Designing a minibinder for a bacterial acyl-CoA thioesterase

The target is a bacterial acyl-CoA thioesterase. Its site combines a strand edge, neighboring loops and helices, and a highly charged stretch toward the C-terminus.

Target sequence: MPVTDPSATPFTPRASRVEAVHIVLPGQTNALGTIFGGTLMQWIDVAGAIAAARHAQGPVVTASMDRLHFLRPVRLGEVVIVQAQVNYAARTSLEVGVRVLAEDQRTRHQVQATRAYLTFVAIDDHGRPRPVPALLSETPEDERRLAAATRRRASRLAERHEMEVRDADLRGPTVGEGSR

Starting binder, 65 residues: SFEFDKRAFFLIKKSLDFEEIQRYKLDDNTTLKVFRKGDRLFVKLTQNGNSYTFTFTKEDFELLQ

The two are predicted to dock like this:
């Protein structure tokens, strides 16, 4: 089977690009004034989903978020710029790379605070996986991102298999396990 | 979409103290499985019938508050 629907028009990584802007508010931080990781992950997921949906031309669901890398804290009052773009398209799934910049409002200085890679699955009206358009690589940078994403996918599948094996081992004949 | 709250982060961070898989039931509709391989943490969140996988490093959690 081809990776995408052969009758569909391919789209470039750039065509999927999303930029979302937030400011860190008092209800979004811990007592130290640092953004909760869950809030930041939610912003990442939303931006990633929009980029994925642009490429898929329809709804997607998040399957995974991996290679989360927090480079520095994000603090109350900082401007948070979330940038997302599709790196890879399989038959029904997409990888989106997400970069997060934190900007000091006074100086306008920006630093990269976080990056992540997310996997989304395109779904039809019944919630079933459906094919996505081909990804059209136009630049050497597109090719580099595609190659890296392909390697990440292989690693992700291997890690998932290992998780399944370890979880199945715990489901073995364990008699007298404690309360639920 | 998923919801990844403070309690989930706390439990994942606490799981760094253990080598074996840690399983938590956060409520009737939410479970969390955490296991470690070296510096990598693998987290499976099951929430309202949907399953989500997250991968972190130990260093990433040292930067979270």
């Amino acid at each position: 089977m081809p990776v995408t629907d052969p009758s569909a028009t391919p789209f470039t990584p750039r065509a999927s690009r999303v930029e979302a802007v937030h400011i860190v508010l008092p209800g979004q931080t811990n007592a130290l004034g640092t953004i909760f990781g869950g809030t930041l992950m939610q912003w990442i997921d939303v931006a990633g989903a929009i980029a994925a949906a642009r490429h898929a031309q329809g709804p997607v669901v998040t399957a995974s978020m991996d290679r989360l890398h927090f480079l520095r804290p994000v603090r109350l009052g900082e401007v948070v710029i979330v940038q997302a773009q599709v790196n890879y398209a399989a038959r029904t799934s997409l990888e989106v790379g997400v970069r997060v910049l934190a900007e000091d409002q006074r100086t306008r200085h920006q630093v990269q605070a976080t990056r992540a890679y997310l996997t989304f699955v395109a779904i039809d009206d019944h919630g079933r996986p459906r094919p996505v358009p081909a990804l059209l690589s136009e630049t050497p940078e597109d090719e580099r991102r595609l190659a890296a994403a392909t390697r990440r996918r292989a690693s992700r599948l291997a890690e998932r298999h290992e998780m399944e094996v370890r979880d199945a081992d715990l489901r073995g004949p364990t008699v007298g396990e404690g309360s639920r | 979409s998923f919801e990844f709250d403070k309690r989930a982060f706390f439990l994942i961070k606490k799981s760094l103290d253990f080598e074996e898989i840690q399983r938590y039931k956060l409520d009737d509709n939410t479970t969390l499985k955490v296991f470690r391989k070296g510096d990598r943490l693998f987290v499976k969140l099951t929430q309202n019938g949907n399953s989500y996988t997250f991968t972190f490093t130990k260093e990433d959690f040292e930067l979270l508050q």

All structures and binding effects here are computed, and none has been tested experimentally. Each variant carries mutations in the binder and is compared with its parent, the best design so far, called the incumbent.

True or false: relative to the starting design, T55R/Q65N would favor binding.

Prediction: False; binding is about the same, and the starting design stays. R55 keeps the backbone pairing with target M65 and forms a salt bridge with target E159, but its closeness to the target's positive R67 may offset that gain. N65 loses the backbone hydrogen bond to target N30.

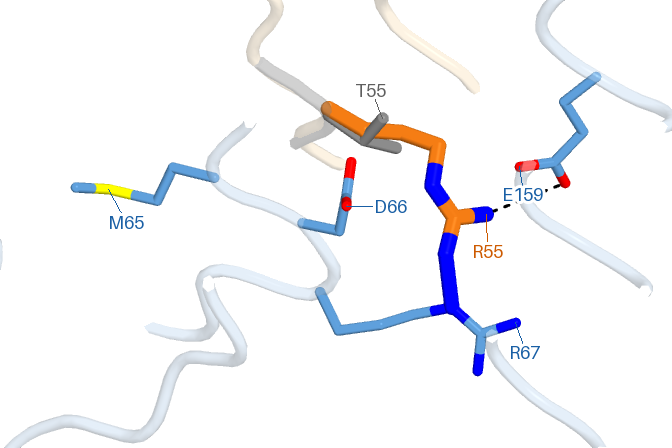
T55R near target M65, D66, R67 and E159, with the old side chain gray, the new one orange and target residues blue. Each close-up shows one of several predicted models, with close polar atoms joined by dashes; the text follows the consensus of the predictions, so the two can differ.

Is F56Y/L64M worse at binding than the incumbent?

Prediction: Yes, far worse, with no reliable bound arrangement. Binder F56 rests against target M41, L68 and F70, and binder L64 also meets F70. Burying a tyrosine hydroxyl in this nonpolar patch may be costly, though the mutations are not separated.

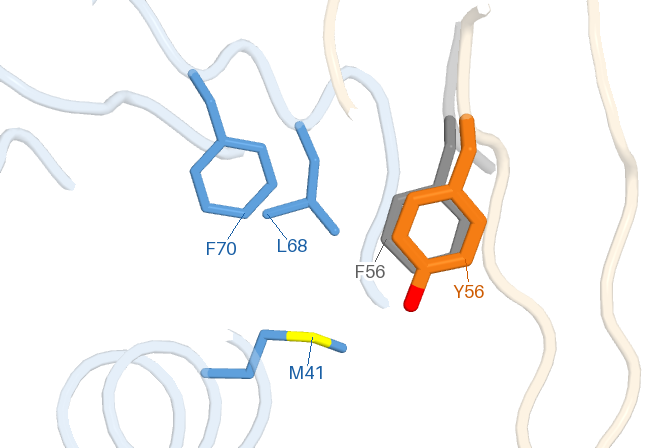
F56Y overlaid on the incumbent's pose, beside target M41, L68 and F70.

Would you keep F9Y/I21K/F54Q/Q65V or drop it?

Prediction: Drop it; binding suffers greatly, and the binder's placement becomes uncertain. The variant adds polarity where F9 meets target G37, G38 and M41, and where F54 covers target M41 and M65. It also puts a positive charge near target R166. Any of these could contribute.

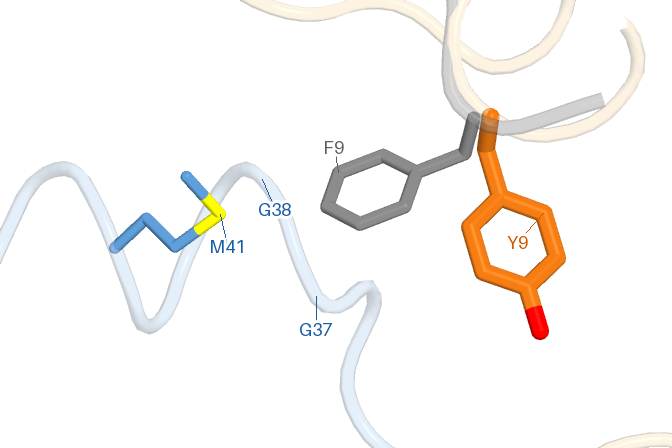
F9Y overlaid on the incumbent's pose, beside target G37, G38 and M41.

True or false: relative to the incumbent, T53N/T55S/L64M/Q65M would favor binding.

Prediction: True, and this becomes the incumbent. S55 extends the backbone pairing from target M65 to R67 and L68, while its hydroxyl bonds to the R67 backbone. N53 keeps its strand pairing and reaches target R160, M64 adds a backbone hydrogen bond with target G37, and binder M65 retains the bond to target N30. Longer strand pairing plausibly helps, although no single mutation can take the credit.

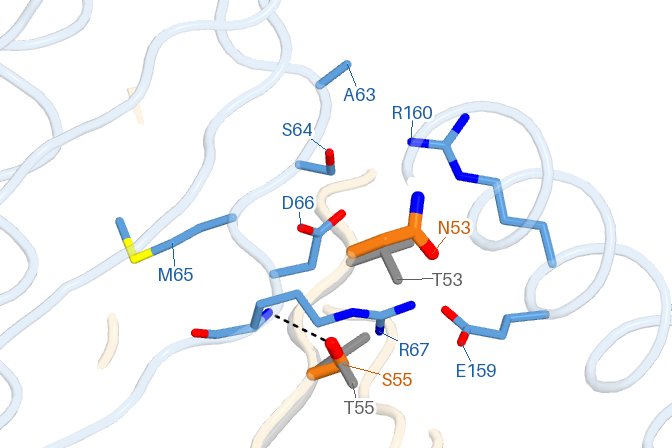
T55S and T53N with target A63 through R67, E159 and R160.

Is F2L/V43T worse at binding than the incumbent?

Prediction: Yes, much worse, and no dependable complex emerges. Binder F2 lies against target D45 and M65, whereas V43 only grazes target M163. Losing the ring is a likely cause, though threonine could also disturb the binder's fold.

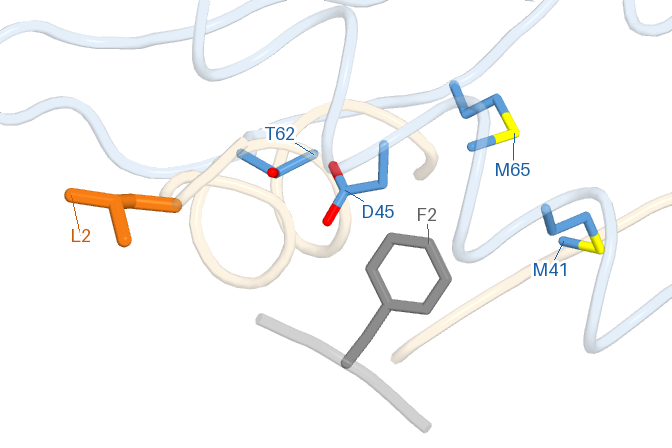
F2L overlaid on the incumbent's pose, beside target M41, D45, T62 and M65.

Would you keep F4L/F54D or drop it?

Prediction: Drop it; binding falls sharply, leaving no trustworthy pose. Both phenylalanines contact target M41, and F54 also covers target M65. Aspartate would put a charge against these methionines, probably an expensive place to shed water.

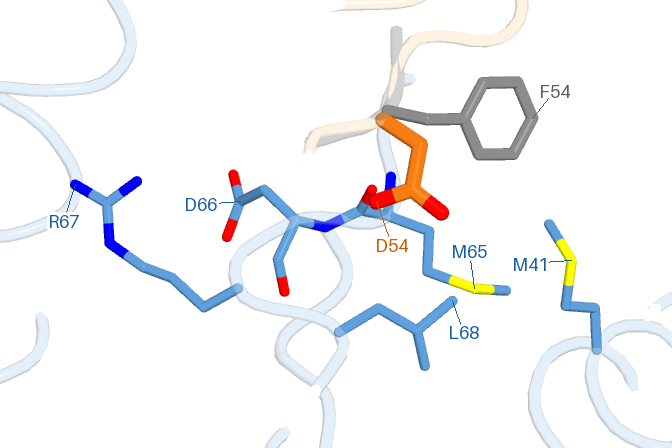
F54D overlaid on the incumbent's pose, beside target M41 and M65 through L68.

True or false: F2W/L63V would bind better than the incumbent.

Prediction: False; it binds worse. W2 gains contact with target M41 and a hydrogen bond to D45, and V63 adds target R72. However, binder S55 loses its backbone pairing with target R67 and L68, suggesting that the local gains come at the strand's expense.

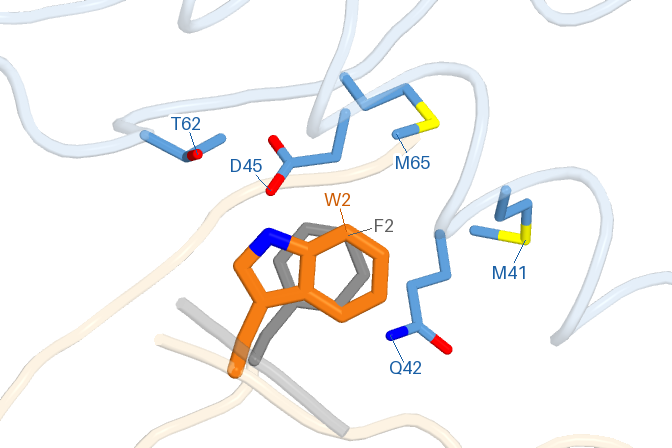
F2W with target M41, Q42, D45, T62 and M65.

Is S1Y/Y52S/D60A/M64Y worse at binding than the incumbent?

Prediction: Yes, far worse, without a convincing docked structure. Alanine cannot make binder D60's hydrogen bonds to target H69 and the F70 backbone. Y52S removes a ring from target T62, and M64Y may crowd target G37. The blame cannot be divided among them.

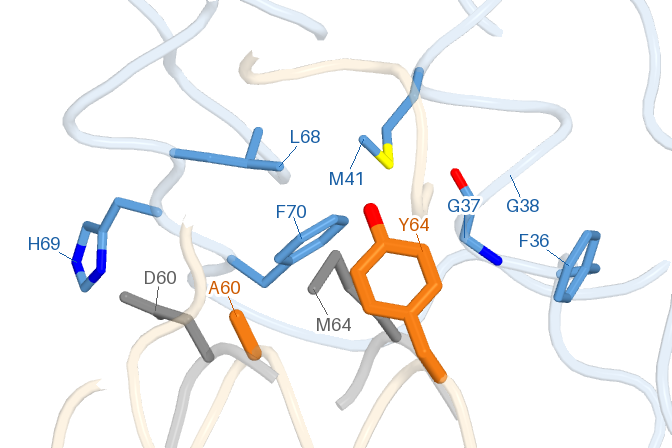
M64Y and D60A overlaid on the incumbent's pose, near target G37, H69 and F70.

Would you keep F2H/F4R/F35Y/V43Y or drop it?

Prediction: Drop it; binding suffers badly, and the binder cannot be placed reliably. F2H and F4R bring polarity and charge to target M65 and M41, which seem to prefer nonpolar partners. The tyrosines add bulk near target M163.

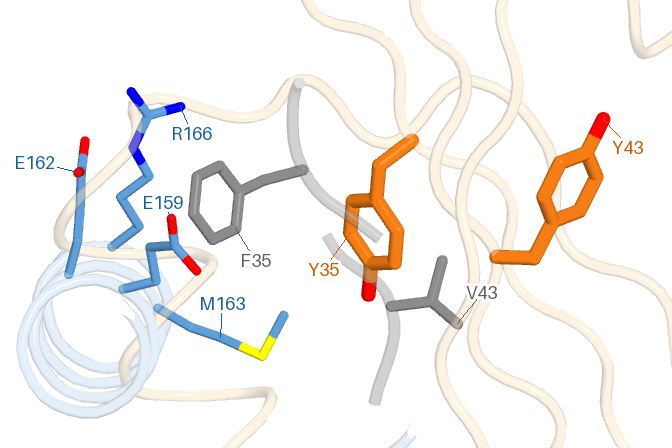
F35Y and V43Y overlaid on the incumbent's pose, beside target E159, E162, M163 and R166.

True or false: relative to the incumbent, N53S/S55T would favor binding.

Prediction: False; it disfavors binding. S53 preserves its backbone pairing but trades target R160 for S64. T55 still hydrogen-bonds to the target R67 backbone, yet loses main-chain pairing with R67 and L68. Threonine's extra methyl may keep the strands from closing as they do with serine.

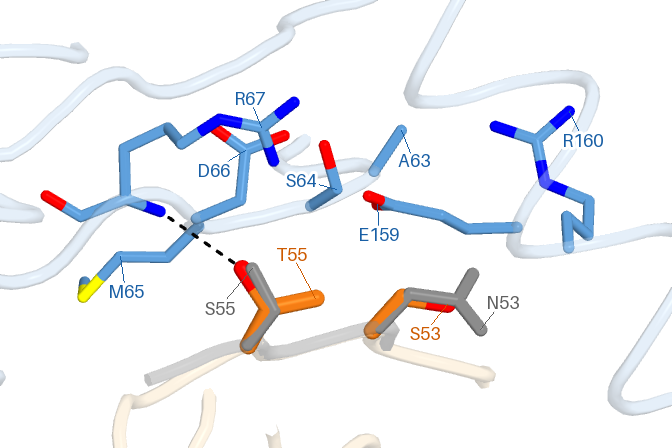
S55T and N53S with target A63 through R67, E159 and R160.

Is K6N/I21V/K33V/F42W worse at binding than the incumbent?

Prediction: Yes, by a wide margin. Target D167 loses its salt bridge with binder K33, its contact with position 21 and a hydrogen bond from R23. N6 still meets target F36, and W42 gains a hydrogen bond to target E159, apparently too little compensation.

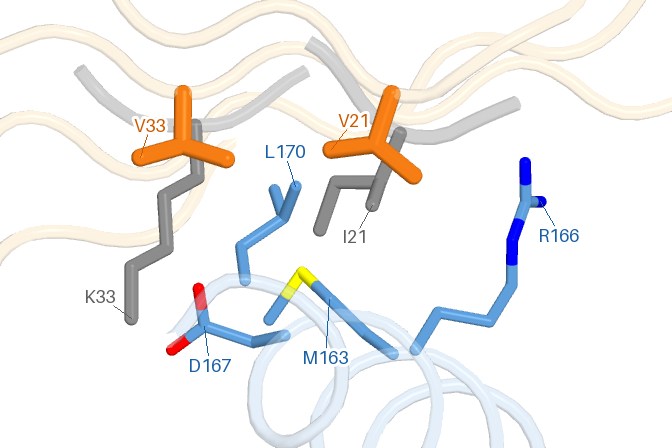
I21V and K33V with target M163, R166, D167 and L170.

Would you keep V43A/D60M or drop it?

Prediction: Drop it; binding is much weaker. M60 lies against target F70, R72 and P73, giving up aspartate's hydrogen bonds to target H69 and F70, while A43 makes no lasting contact. The binder shifts, suggesting that D60 helps hold it in position.

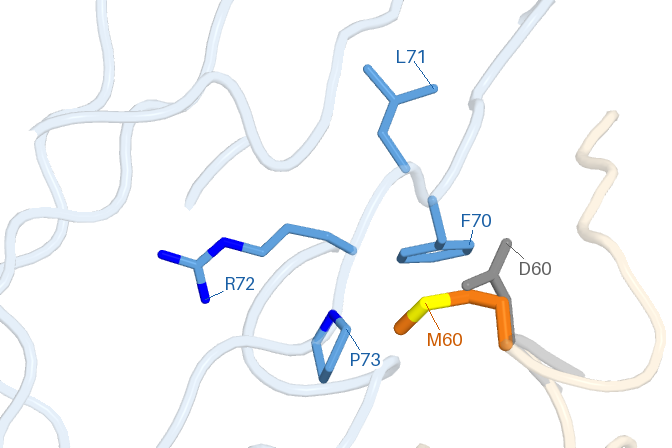
D60M with target F70 through P73, the old binder overlaid on the new pose.

True or false: F4M/L11K would bind better than the incumbent.

Prediction: True, and both mutations are carried forward. M4 preserves the nonpolar contact with target M41. Where L11 has no steady partner, K11 forms a salt bridge with target E177. That new charge pair may explain the gain, though it is not tested alone.

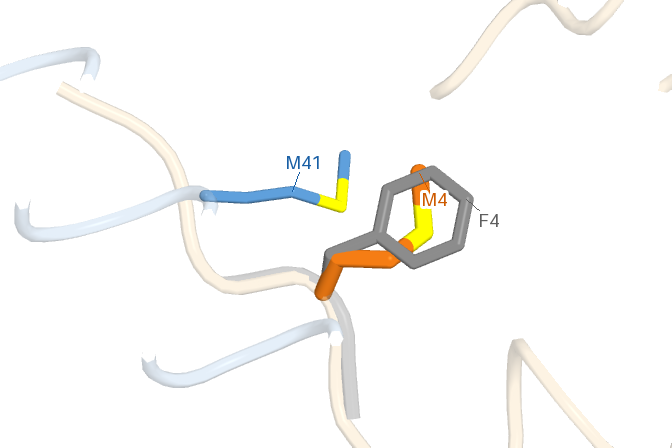
F4M with target M41.

Is F2L/K25E/K33A/F35M worse at binding than the incumbent?

Prediction: Yes, far worse. L2 retains target M41 and D45 but no longer reaches T62 or M65, and A33 loses the salt bridge to target D167. These losses seem the likeliest causes, since M35 keeps its predecessor's partners and position 25 only brushes the target's tail.

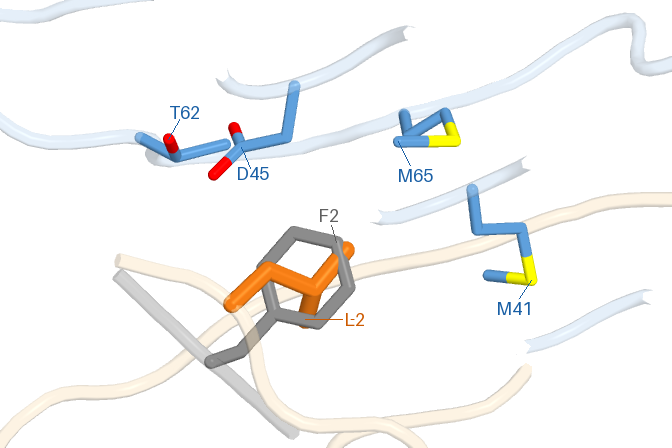
F2L with target M41, D45, T62 and M65.

Would you keep F2N/R7K or drop it?

Prediction: Drop it; binding declines steeply, with no credible pose. R7K preserves charge at a position lacking steady target contact. Suspicion therefore falls on F2N, which replaces a ring spanning target M41, D45, T62 and M65 with a small amide.

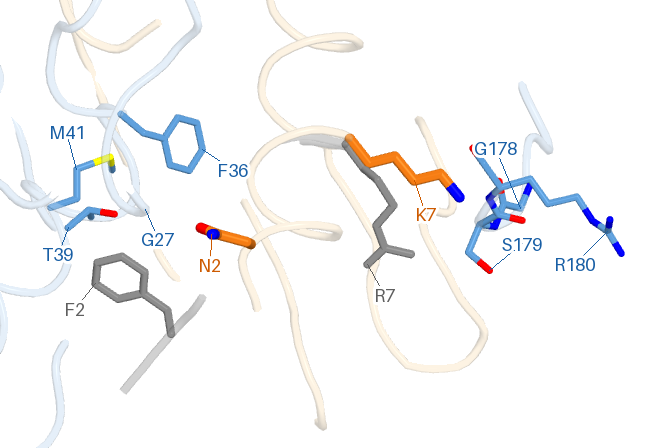
F2N and R7K overlaid on the incumbent's pose, with target F36, T39, M41 and G178 through R180.

True or false: relative to the incumbent, F9M/L26V/F35L/S55T would favor binding.

Prediction: False; it strongly disfavors binding and leaves the pose unresolved. The variant removes rings lying against target F36 through G38 and against target E162, M163 and R166. It also restores binder T55, associated earlier with shorter strand pairing. These effects may add up.

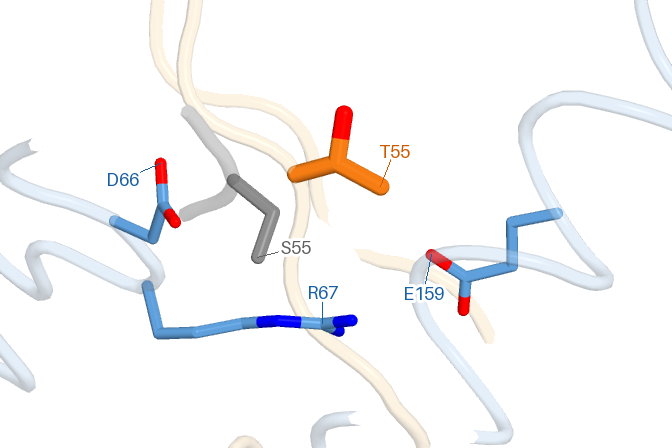
S55T with target D66, R67 and E159.

Is F35L/F42L worse at binding than the incumbent?

Prediction: No, it is roughly equivalent, so the incumbent stays. L35 keeps target R166 while losing E162 and M163, and L42 still meets target E159. Neither ring appears essential, which points toward the other mutations in the previous variant.

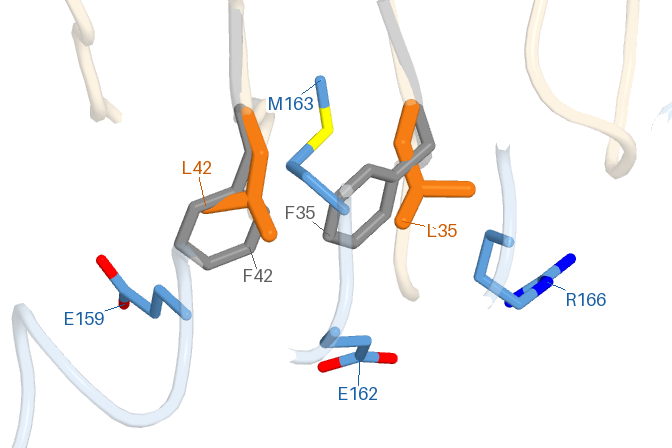
F35L and F42L with target E159, E162, M163 and R166.

Would you keep F42L/N50R or drop it?

Prediction: Either way; binding hardly shifts, and the incumbent remains. L42 again maintains contact with target E159, while R50 newly reaches target V61 without evident benefit.

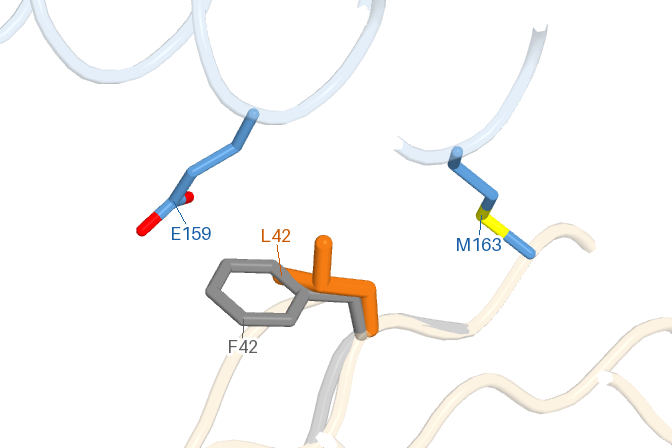
F42L with target E159 and M163.

The best design carries F4M/L11K/T53N/T55S/L64M/Q65M. It has a confidently modeled interface and is predicted to bind far better than the start.

Final sequence: SFEMDKRAFFKIKKSLDFEEIQRYKLDDNTTLKVFRKGDRLFVKLTQNGNSYNFSFTKEDFELMM

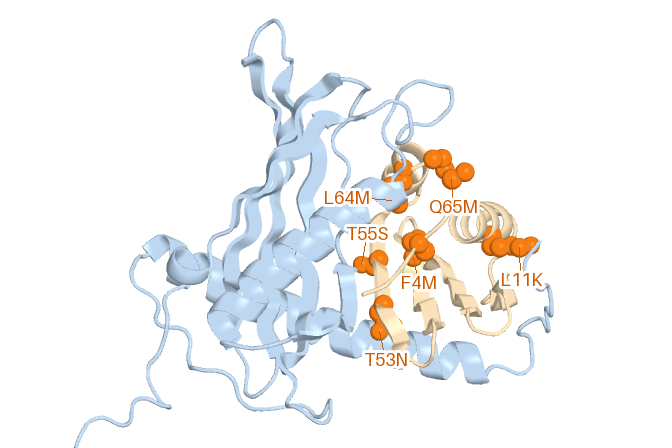
The final complex, with the target pale blue, the binder pale orange and side chains that differ from the start as orange spheres.

What does this target want from a binder? The predictions favor a strand at binder positions 53 to 55 paired with target A63 through L68, best with N53 and a small serine at 55. They favor nonpolar cover for target M41, M65 and L68, supplied by binder F2, M4, F54 and F56, with F9 and M64 against target G37. Around this core, they favor aspartate at 60 for target H69 and F70, and positive side chains at 23 and 33 for target D167 and at 11 for target E177. Binder positions 35 and 42 tolerate leucine.

Because the mutations come in groups, these preferences are inferences. The predictions argue against shrinking F2, placing polar or charged groups against target M41 and M65, removing binder K33 or D60, and gaining side-chain contacts at the cost of strand pairing.